# Editing a minibinder against a PAP2 family phosphatase

The target is a phosphatase PAP2 family protein from *Paeniroseomonas aquatica*.

Target sequence: METPIRERGLRQNEFESQTAATSLTSSTFSGHCLQGIVAGCAVFEVWQHNNLLRSADSAACLAQFSVDIGDRRVFAGVHYPTDNVASWILAMNLIPHIFKEPEPILKFAKFAITERSHVYKELQKRATATVALTKPIAALDAALSI

Starting binder: MFEEMFKELKKLKSYEEQKKYVKEFADKVVEEIKKAIPDPDIFEIIKSIIYNAFDEAFAILMSPIQ

Here is the predicted structure of the unmutated complex.
């Protein structure tokens, strides 16, 4: 169990309070998290289009970069994990407006979030034990069901 | 779209010209996003994030090797 997530973003009373507030407004998200995903997607489109993805490791490294900035803000205690959830949902909704051919970009973003984000993985572990996380995680899973 | 931006960037001779082009390209993307975000206060926040995202993407793409 990673201490920063447990101590800052995953304490029971803070999770319950945060998720209730998040369900009432659209203004609580992580700007760095959104920035990281969009930047990674832009690079991915160029690399894919120019056949610069020479190995699976290149795509995995880019995916890791794409989520690390947002994850590190949670580890540093300046954002709640649900702030990243809001940013990821927002990213999935914005990608069709940013990219001409969004389908491969949406698949890349989903891979980065679900396979490379430590915050996402920790939230999935806690989802069954924390009722306050049910709605945010369901909303995220819906946005990722591309 | 970003592929077209990357091709044009490689034609430019200076870092300053390349940075200017990236911003002009980001301006076009931001106008498209504006259609999806009716709240002007939220839009201004997302606009700033998009510019920062494009600057990061530019730095990665113009590095010597990926």
């Amino acid at each position: 169990m990673e201490t920063p997530i447990r101590e800052r973003g995953l304490r029971q009373n803070e999770f319950e309070s945060q998720t209730a507030a998040t369900s009432l407004t659209s203004s609580t998200f992580s700007g760095h998290c959104l920035q990281g995903i969009v930047a990674g997607c832009a690079v991915f489109e160029v690399w894919q289009h120019n056949n610069l993805l020479r190995s699976a490791d290149s795509a995995a490294c880019l995916a890791q970069f794409s989520v690390d900035i947002g994850d590190r803000r949670v580890f540093a205690g300046v954002h709640y994990p649900t702030d990243n959830v809001a940013s990821w949902i927002l990213a999935m909704n914005l990608i069709p407006h940013i990219f001409k051919e969004p389908e491969p970009i949406l698949k890349f973003a989903k891979f980065a979030i679900t396979e490379r984000s430590h915050v996402y993985k920790e939230l999935q572990k806690r989802a069954t034990a924390t009722v306050a996380l049910t709605k945010p995680i369901a909303a995220l899973d819906a946005a990722l069901s591309i | 779209m970003f592929e077209e931006m990357f091709k044009e960037l490689k034609k430019l001779k200076s870092y300053e010209e390349q940075k200017k082009y990236v911003k002009e390209f980001a301006d076009k993307v931001v106008e498209e996003i504006k259609k999806a975000i009716p709240d002007p206060d939220i839009f201004e926040i997302i606009k700033s994030i998009i510019y920062n995202a494009f600057d990061e993407a530019f730095a990665i793409l113009m590095s010597p090797i990926q």

All structures and binding changes here come from a computer model's assessment of each variant's interface, not from measurement.

## Trial 1: isoleucine 33 to valine, isoleucine 45 to phenylalanine, phenylalanine 54 to arginine

This variant is predicted to bind far more weakly, so the starting design remains the current lead. Originally, Ile33 in the binder's second helix rests against the target's Leu94 and Ile98. In its third helix, Ile45 meets target Phe29 and Phe54 grazes target Val38. The variant cannot be placed reliably, leaving its contacts unknown.

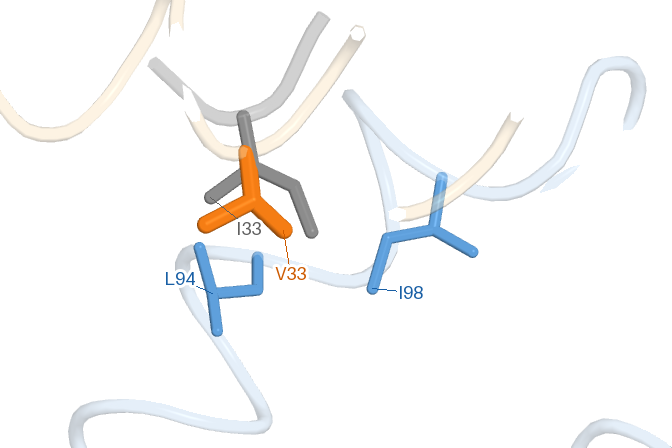
Isoleucine 33 to valine beside target Leu94 and Ile98, with the old side chain gray, the new one orange and target residues blue. Dashes in these pictures mark polar contacts in a single prediction; the text goes by what most predictions agree on, which may be fewer bonds.

## Trial 2: glutamate 56 to glutamine, alanine 57 to isoleucine

Predicted binding tightens, making this the current lead. In the third helix, Gln56 sheds a charge, keeps the hydrogen bond to target Gln35 and meets target Ala39 and Phe65. Ile57 presses against target Ala39 and Ala42, which alanine only brushed. Fuller coverage of this nonpolar patch may outweigh contacts lost elsewhere.

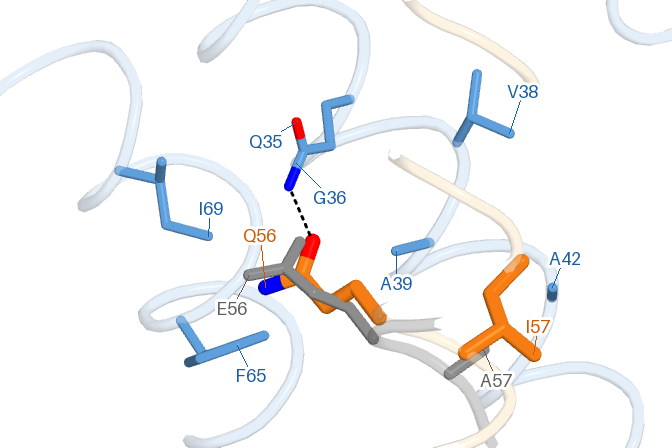
Glutamate 56 to glutamine and alanine 57 to isoleucine, near target Gln35, Ala39, Ala42 and Phe65.

## Trial 3: glutamate 3 to valine, aspartate 41 to lysine

The design is predicted to bind more tightly, and both edits carry forward. In the first helix, Val3 keeps glutamate's contact with target His49 and adds target Glu45, perhaps because like charges no longer repel. Binder Ile60 also gains target Trp47. Position 41 makes no lasting contact in either form.

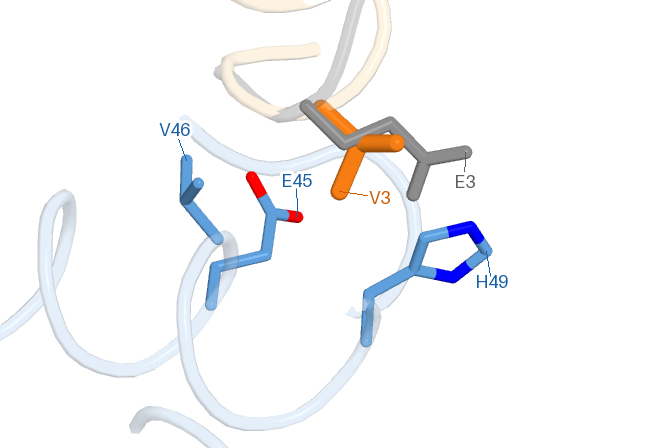
Glutamate 3 to valine, with target Glu45, Val46 and His49.

## Trial 4: glutamate 32 to phenylalanine, isoleucine 37 to valine, isoleucine 49 to valine

Weaker binding is predicted, and the current lead stands. Before and after, binder positions 32 and 37 only skim target His97 and Leu94, respectively. Val49, in the third helix, retains isoleucine's contacts with target Gly31, Leu34 and Gln35, so the contacts do not explain the decline.

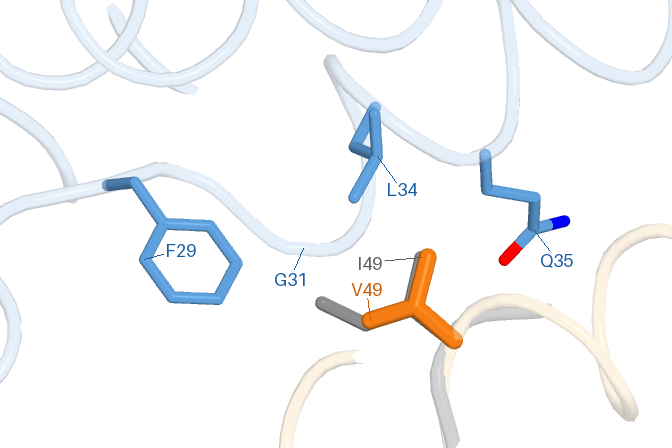
Isoleucine 49 to valine near target Phe29, Gly31, Leu34 and Gln35, with the old binder overlaid on the new pose.

## Trial 5: phenylalanine 2 to leucine, leucine 61 to methionine

Predicted binding falls sharply, and neither edit is kept. In the current lead, Phe2 nestles against target Ala42, Ile98 and Phe99, while its backbone hydrogen-bonds to target Glu45. Binder Leu61 covers target Val43 and Val46. Losing the aromatic ring could be costly, but the variant yields no dependable complex to inspect.

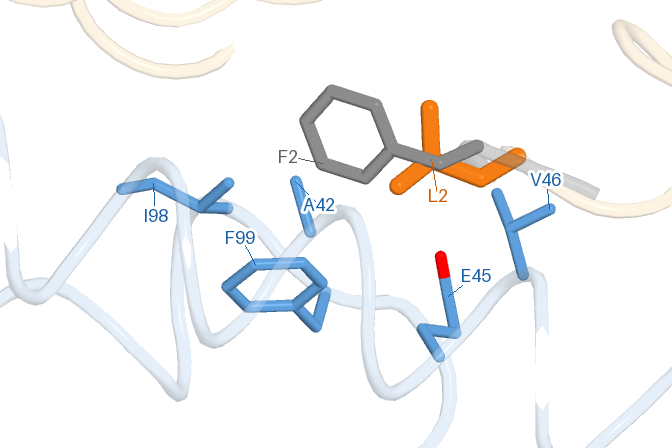
Phenylalanine 2 to leucine, with target Ala42, Glu45, Ile98 and Phe99.

## Trial 6: alanine 36 to valine, isoleucine 60 to leucine

This version is expected to bind more weakly and is set aside. Val36, in the second helix, meets target His97 as alanine did. Leu60 keeps target Val43 and Phe65 but loses Trp47, suggesting that isoleucine's branching suits this patch better.

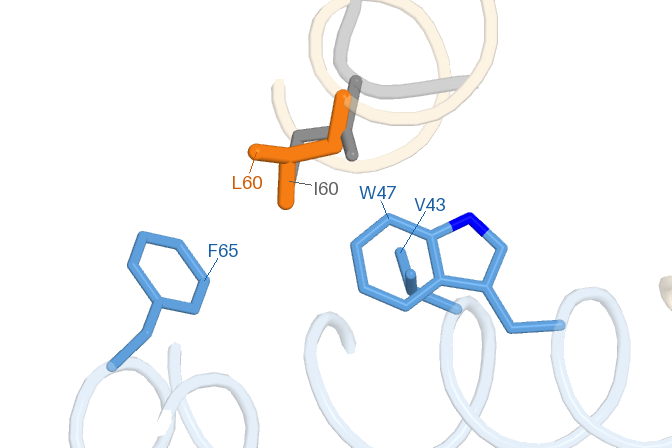
Isoleucine 60 to leucine, with target Val43, Trp47 and Phe65.

## Trial 7: phenylalanine 6 to tyrosine, isoleucine 49 to threonine, isoleucine 60 to leucine

Together these edits weaken predicted binding, so they are dropped. Binder Tyr6 still meets target Val46, and Thr49 still meets target Gly31, Leu34 and Gln35, though it brings a hydroxyl into a largely nonpolar site. Leu60 holds only target Val43, losing the aromatic neighbors Trp47 and Phe65.

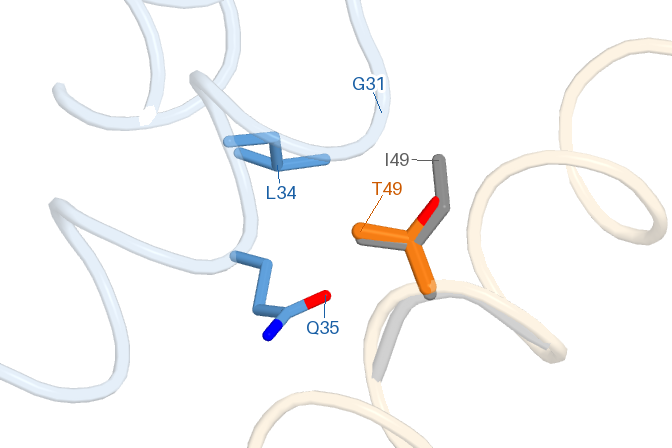
Isoleucine 49 to threonine, with target Gly31, Leu34 and Gln35.

## Trial 8: glutamate 32 to alanine, isoleucine 33 to alanine

The variant is predicted to bind much more weakly and is discarded. It has no reliable placement on the target. Binder Glu32 only grazed target His97, whereas Ile33 lay against target Leu94 and Ile98, so lost hydrophobic bulk at position 33 is the likelier cause.

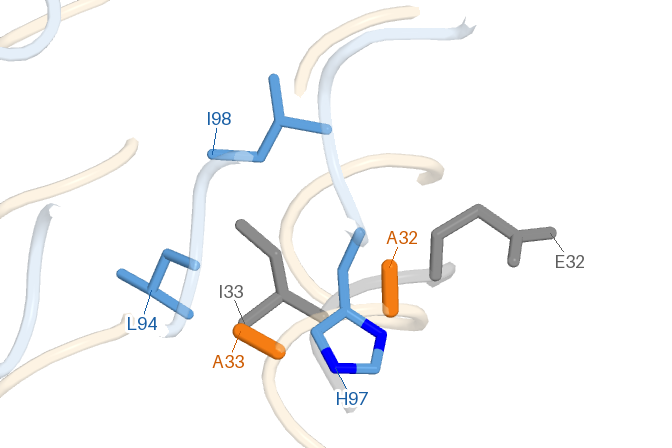
Isoleucine 33 to alanine and glutamate 32 to alanine, near target Leu94, His97 and Ile98.

## Trial 9: glutamate 32 to proline, alanine 36 to glutamate, leucine 61 to arginine

A large predicted loss of binding leaves the current lead in place. No trustworthy complex emerges, and any of the edits could contribute. Proline can disrupt the second helix, Glu36 adds charge where alanine met target His97, and Arg61 adds charge where leucine covered target Val43 and Val46.

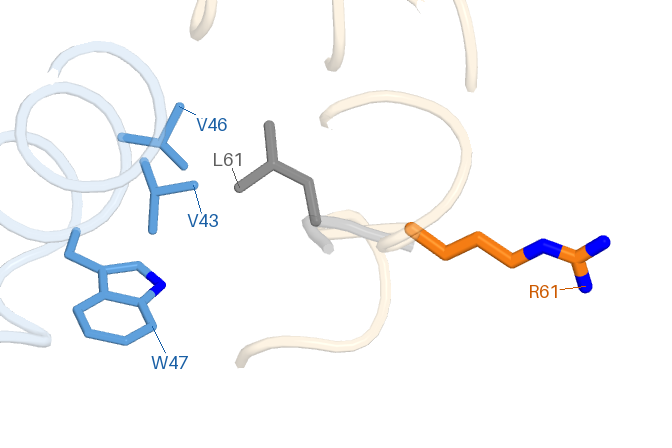
Leucine 61 to arginine, with target Val43, Val46 and Trp47.

## Trial 10: isoleucine 42 to leucine, isoleucine 45 to glutamine

This design is predicted to bind more tightly and becomes the current lead. Going into this trial, neither third-helix isoleucine has a steady target contact. Both replacements reach target Phe29, and covering its ring plausibly explains the gain. Even polar glutamine can lie against an aromatic face.

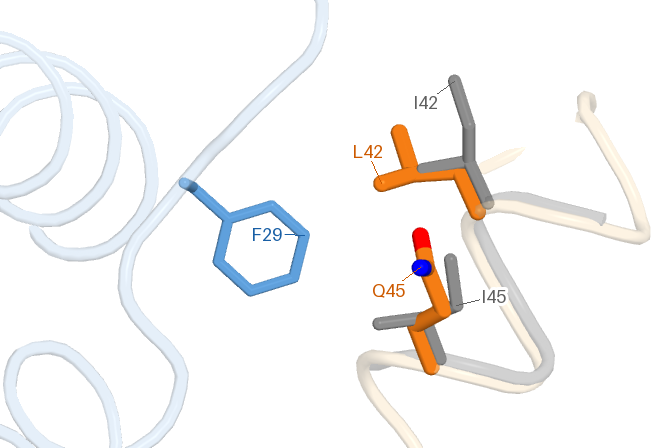
Isoleucine 45 to glutamine and isoleucine 42 to leucine, beside target Phe29.

## Trial 11: alanine 36 to lysine, asparagine 52 to glycine

Binding is computed to be far weaker, and the pair is dropped. Binder Lys36 still meets target His97 and Gly52 still skims target Gln35, but binder Ile37 loses target Leu94. That seems little for so large a decline; flexible glycine may also destabilize the third helix.

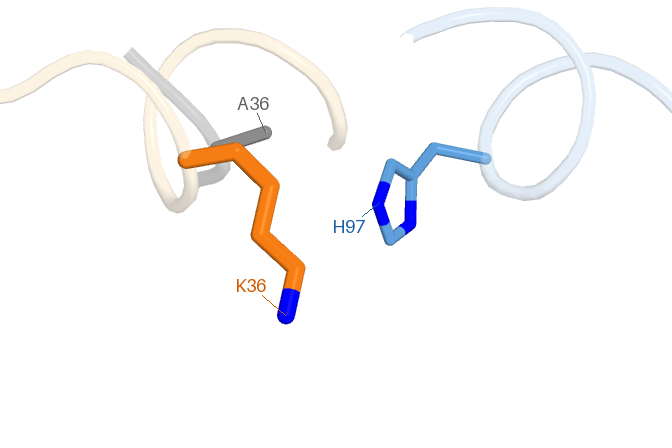
Alanine 36 to lysine, beside target His97.

## Trial 12: methionine 1 to histidine, valine 3 to isoleucine

The current lead holds, as this variant is predicted to bind more weakly. At the binder's tip, His1 touches target Lys100 but lacks Met1's backbone hydrogen bond to target Glu45. Ile3 preserves valine's contacts with target Glu45 and His49, so the visible change lies at position 1, though either edit could matter.

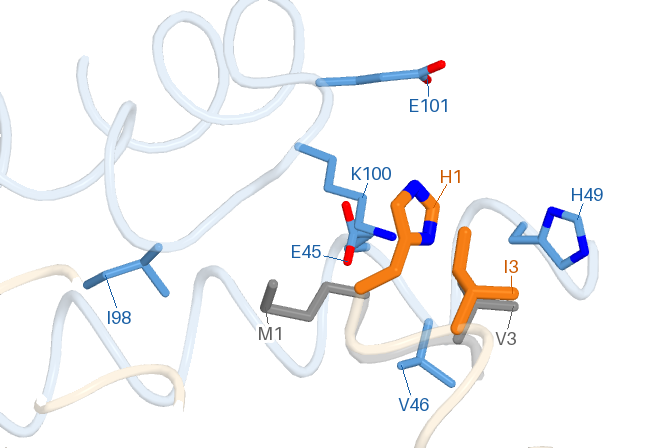
Valine 3 to isoleucine and methionine 1 to histidine, near target Glu45, His49 and Lys100.

## Trial 13: valine 3 to aspartate, isoleucine 46 to lysine

Predicted affinity drops steeply, and neither edit survives. With no convincing bound arrangement, only the old contacts offer clues. Binder Asp3 would return a negative charge beside target Glu45, and Lys46 would put a charge where isoleucine met the target's nonpolar Leu90.

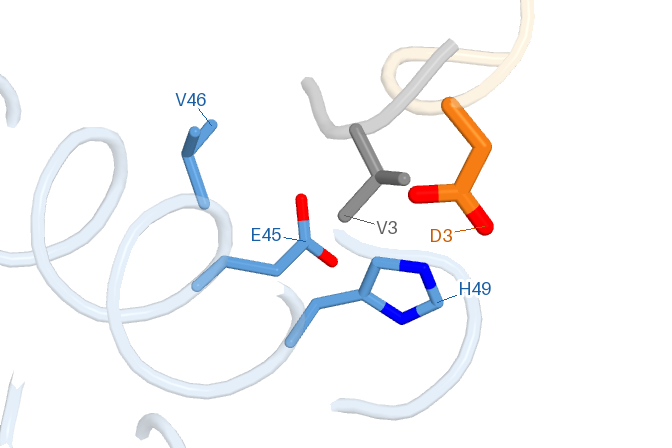
Valine 3 to aspartate near target Glu45, Val46 and His49, with the variant overlaid on the earlier design's pose.

## Trial 14: valine 3 to threonine, lysine 13 to aspartate

The prediction is weaker binding, so the current lead is unchanged. Binder Thr3, shaped like valine but polar, keeps target His49 and loses Glu45. Binder Phe2 picks up that glutamate, while Ile60 loses target Trp47. Loop position 13 has no stable target contact either way, making threonine the likelier cause.

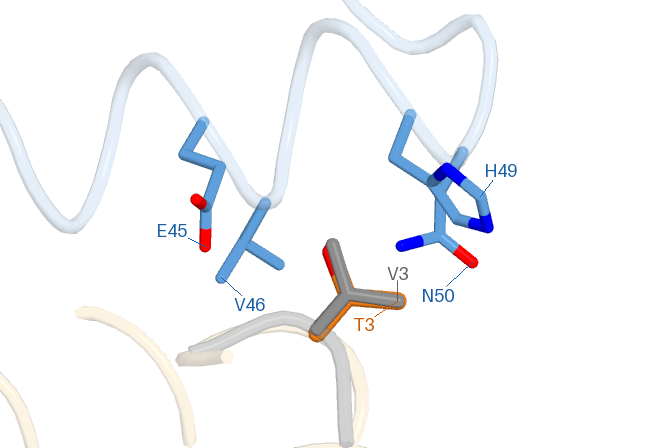
Valine 3 to threonine, with target Glu45, Val46, His49 and Asn50.

## Trial 15: glutamate 4 to isoleucine, isoleucine 46 to alanine

Modelled binding weakens, and the edits are left behind. Binder Ala46 gives up isoleucine's contact with target Leu90, probably because it is too short, and merely brushes target Phe29. Binder position 4 also loses a faint contact with target Lys100.

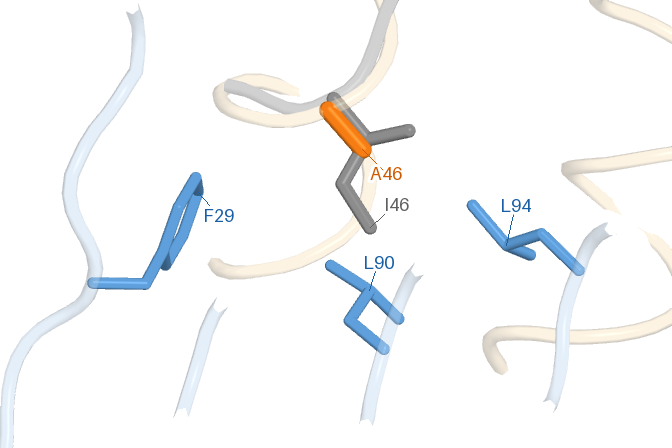
Isoleucine 46 to alanine, with target Phe29, Leu90 and Leu94.

## Trial 16: phenylalanine 6 to tyrosine, phenylalanine 25 to glutamine, alanine 36 to valine

This combination is predicted to bind more tightly and takes over as the current lead. The contacts do not show why. Binder Tyr6 and Val36 keep target Val46 and His97, respectively, and position 25 still has no steady target partner. Some contacts even disappear, including binder Met1's hydrogen bond. Tyr6 and Val36 each appeared earlier in a losing variant with Leu60, which casts further suspicion on that leucine.

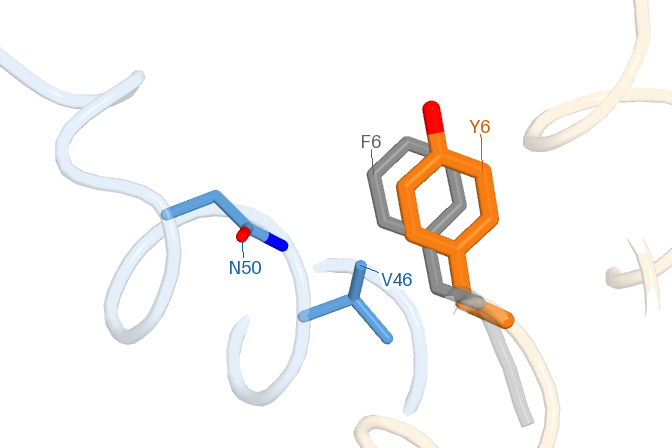
Phenylalanine 6 to tyrosine, with target Val46 and Asn50.

## What this target wants from a binder

The best design comes from trial 16, also carries the edits of trials 2, 3 and 10, and is predicted to bind far more tightly than the start.

Final binder: MFVEMYKELKKLKSYEEQKKYVKEQADKVVEEIKKVIPDPKLFEQIKSIIYNAFDQIFAILMSPIQ

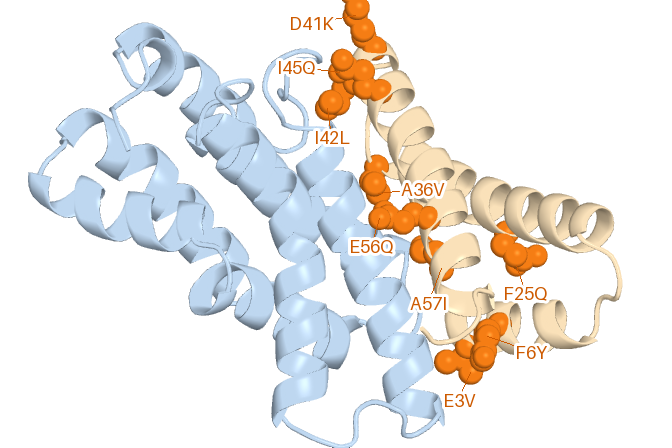
The final complex, with the target pale blue, the binder pale orange and side chains that differ from the start as orange spheres.

The predictions favor a broad hydrophobic face. Binder Phe2, Val29, Ile33 and Ile46 cover the target stretch from Leu90 to Phe99. Binder Ile49, Ile57, Ile60 and Leu61 follow the target helix from Gly31 to Trp47.

Around that core, they favor a compact nonpolar residue at binder position 3, beside target Glu45, and leucine at 42, against target Phe29. Glutamine suits binder positions 45 and 56, where it combines packing with hydrogen bonds to the target's Ser26 backbone and Gln35, respectively.

They disfavor shrinking binder Phe2, Ile33, Ile46 or Ile49, and changing isoleucine 60 to leucine. The same goes for an acid at position 3, charges at 36, 46 or 61, and proline or glycine within the helices. Because every trial combines edits, each of these preferences remains an inference.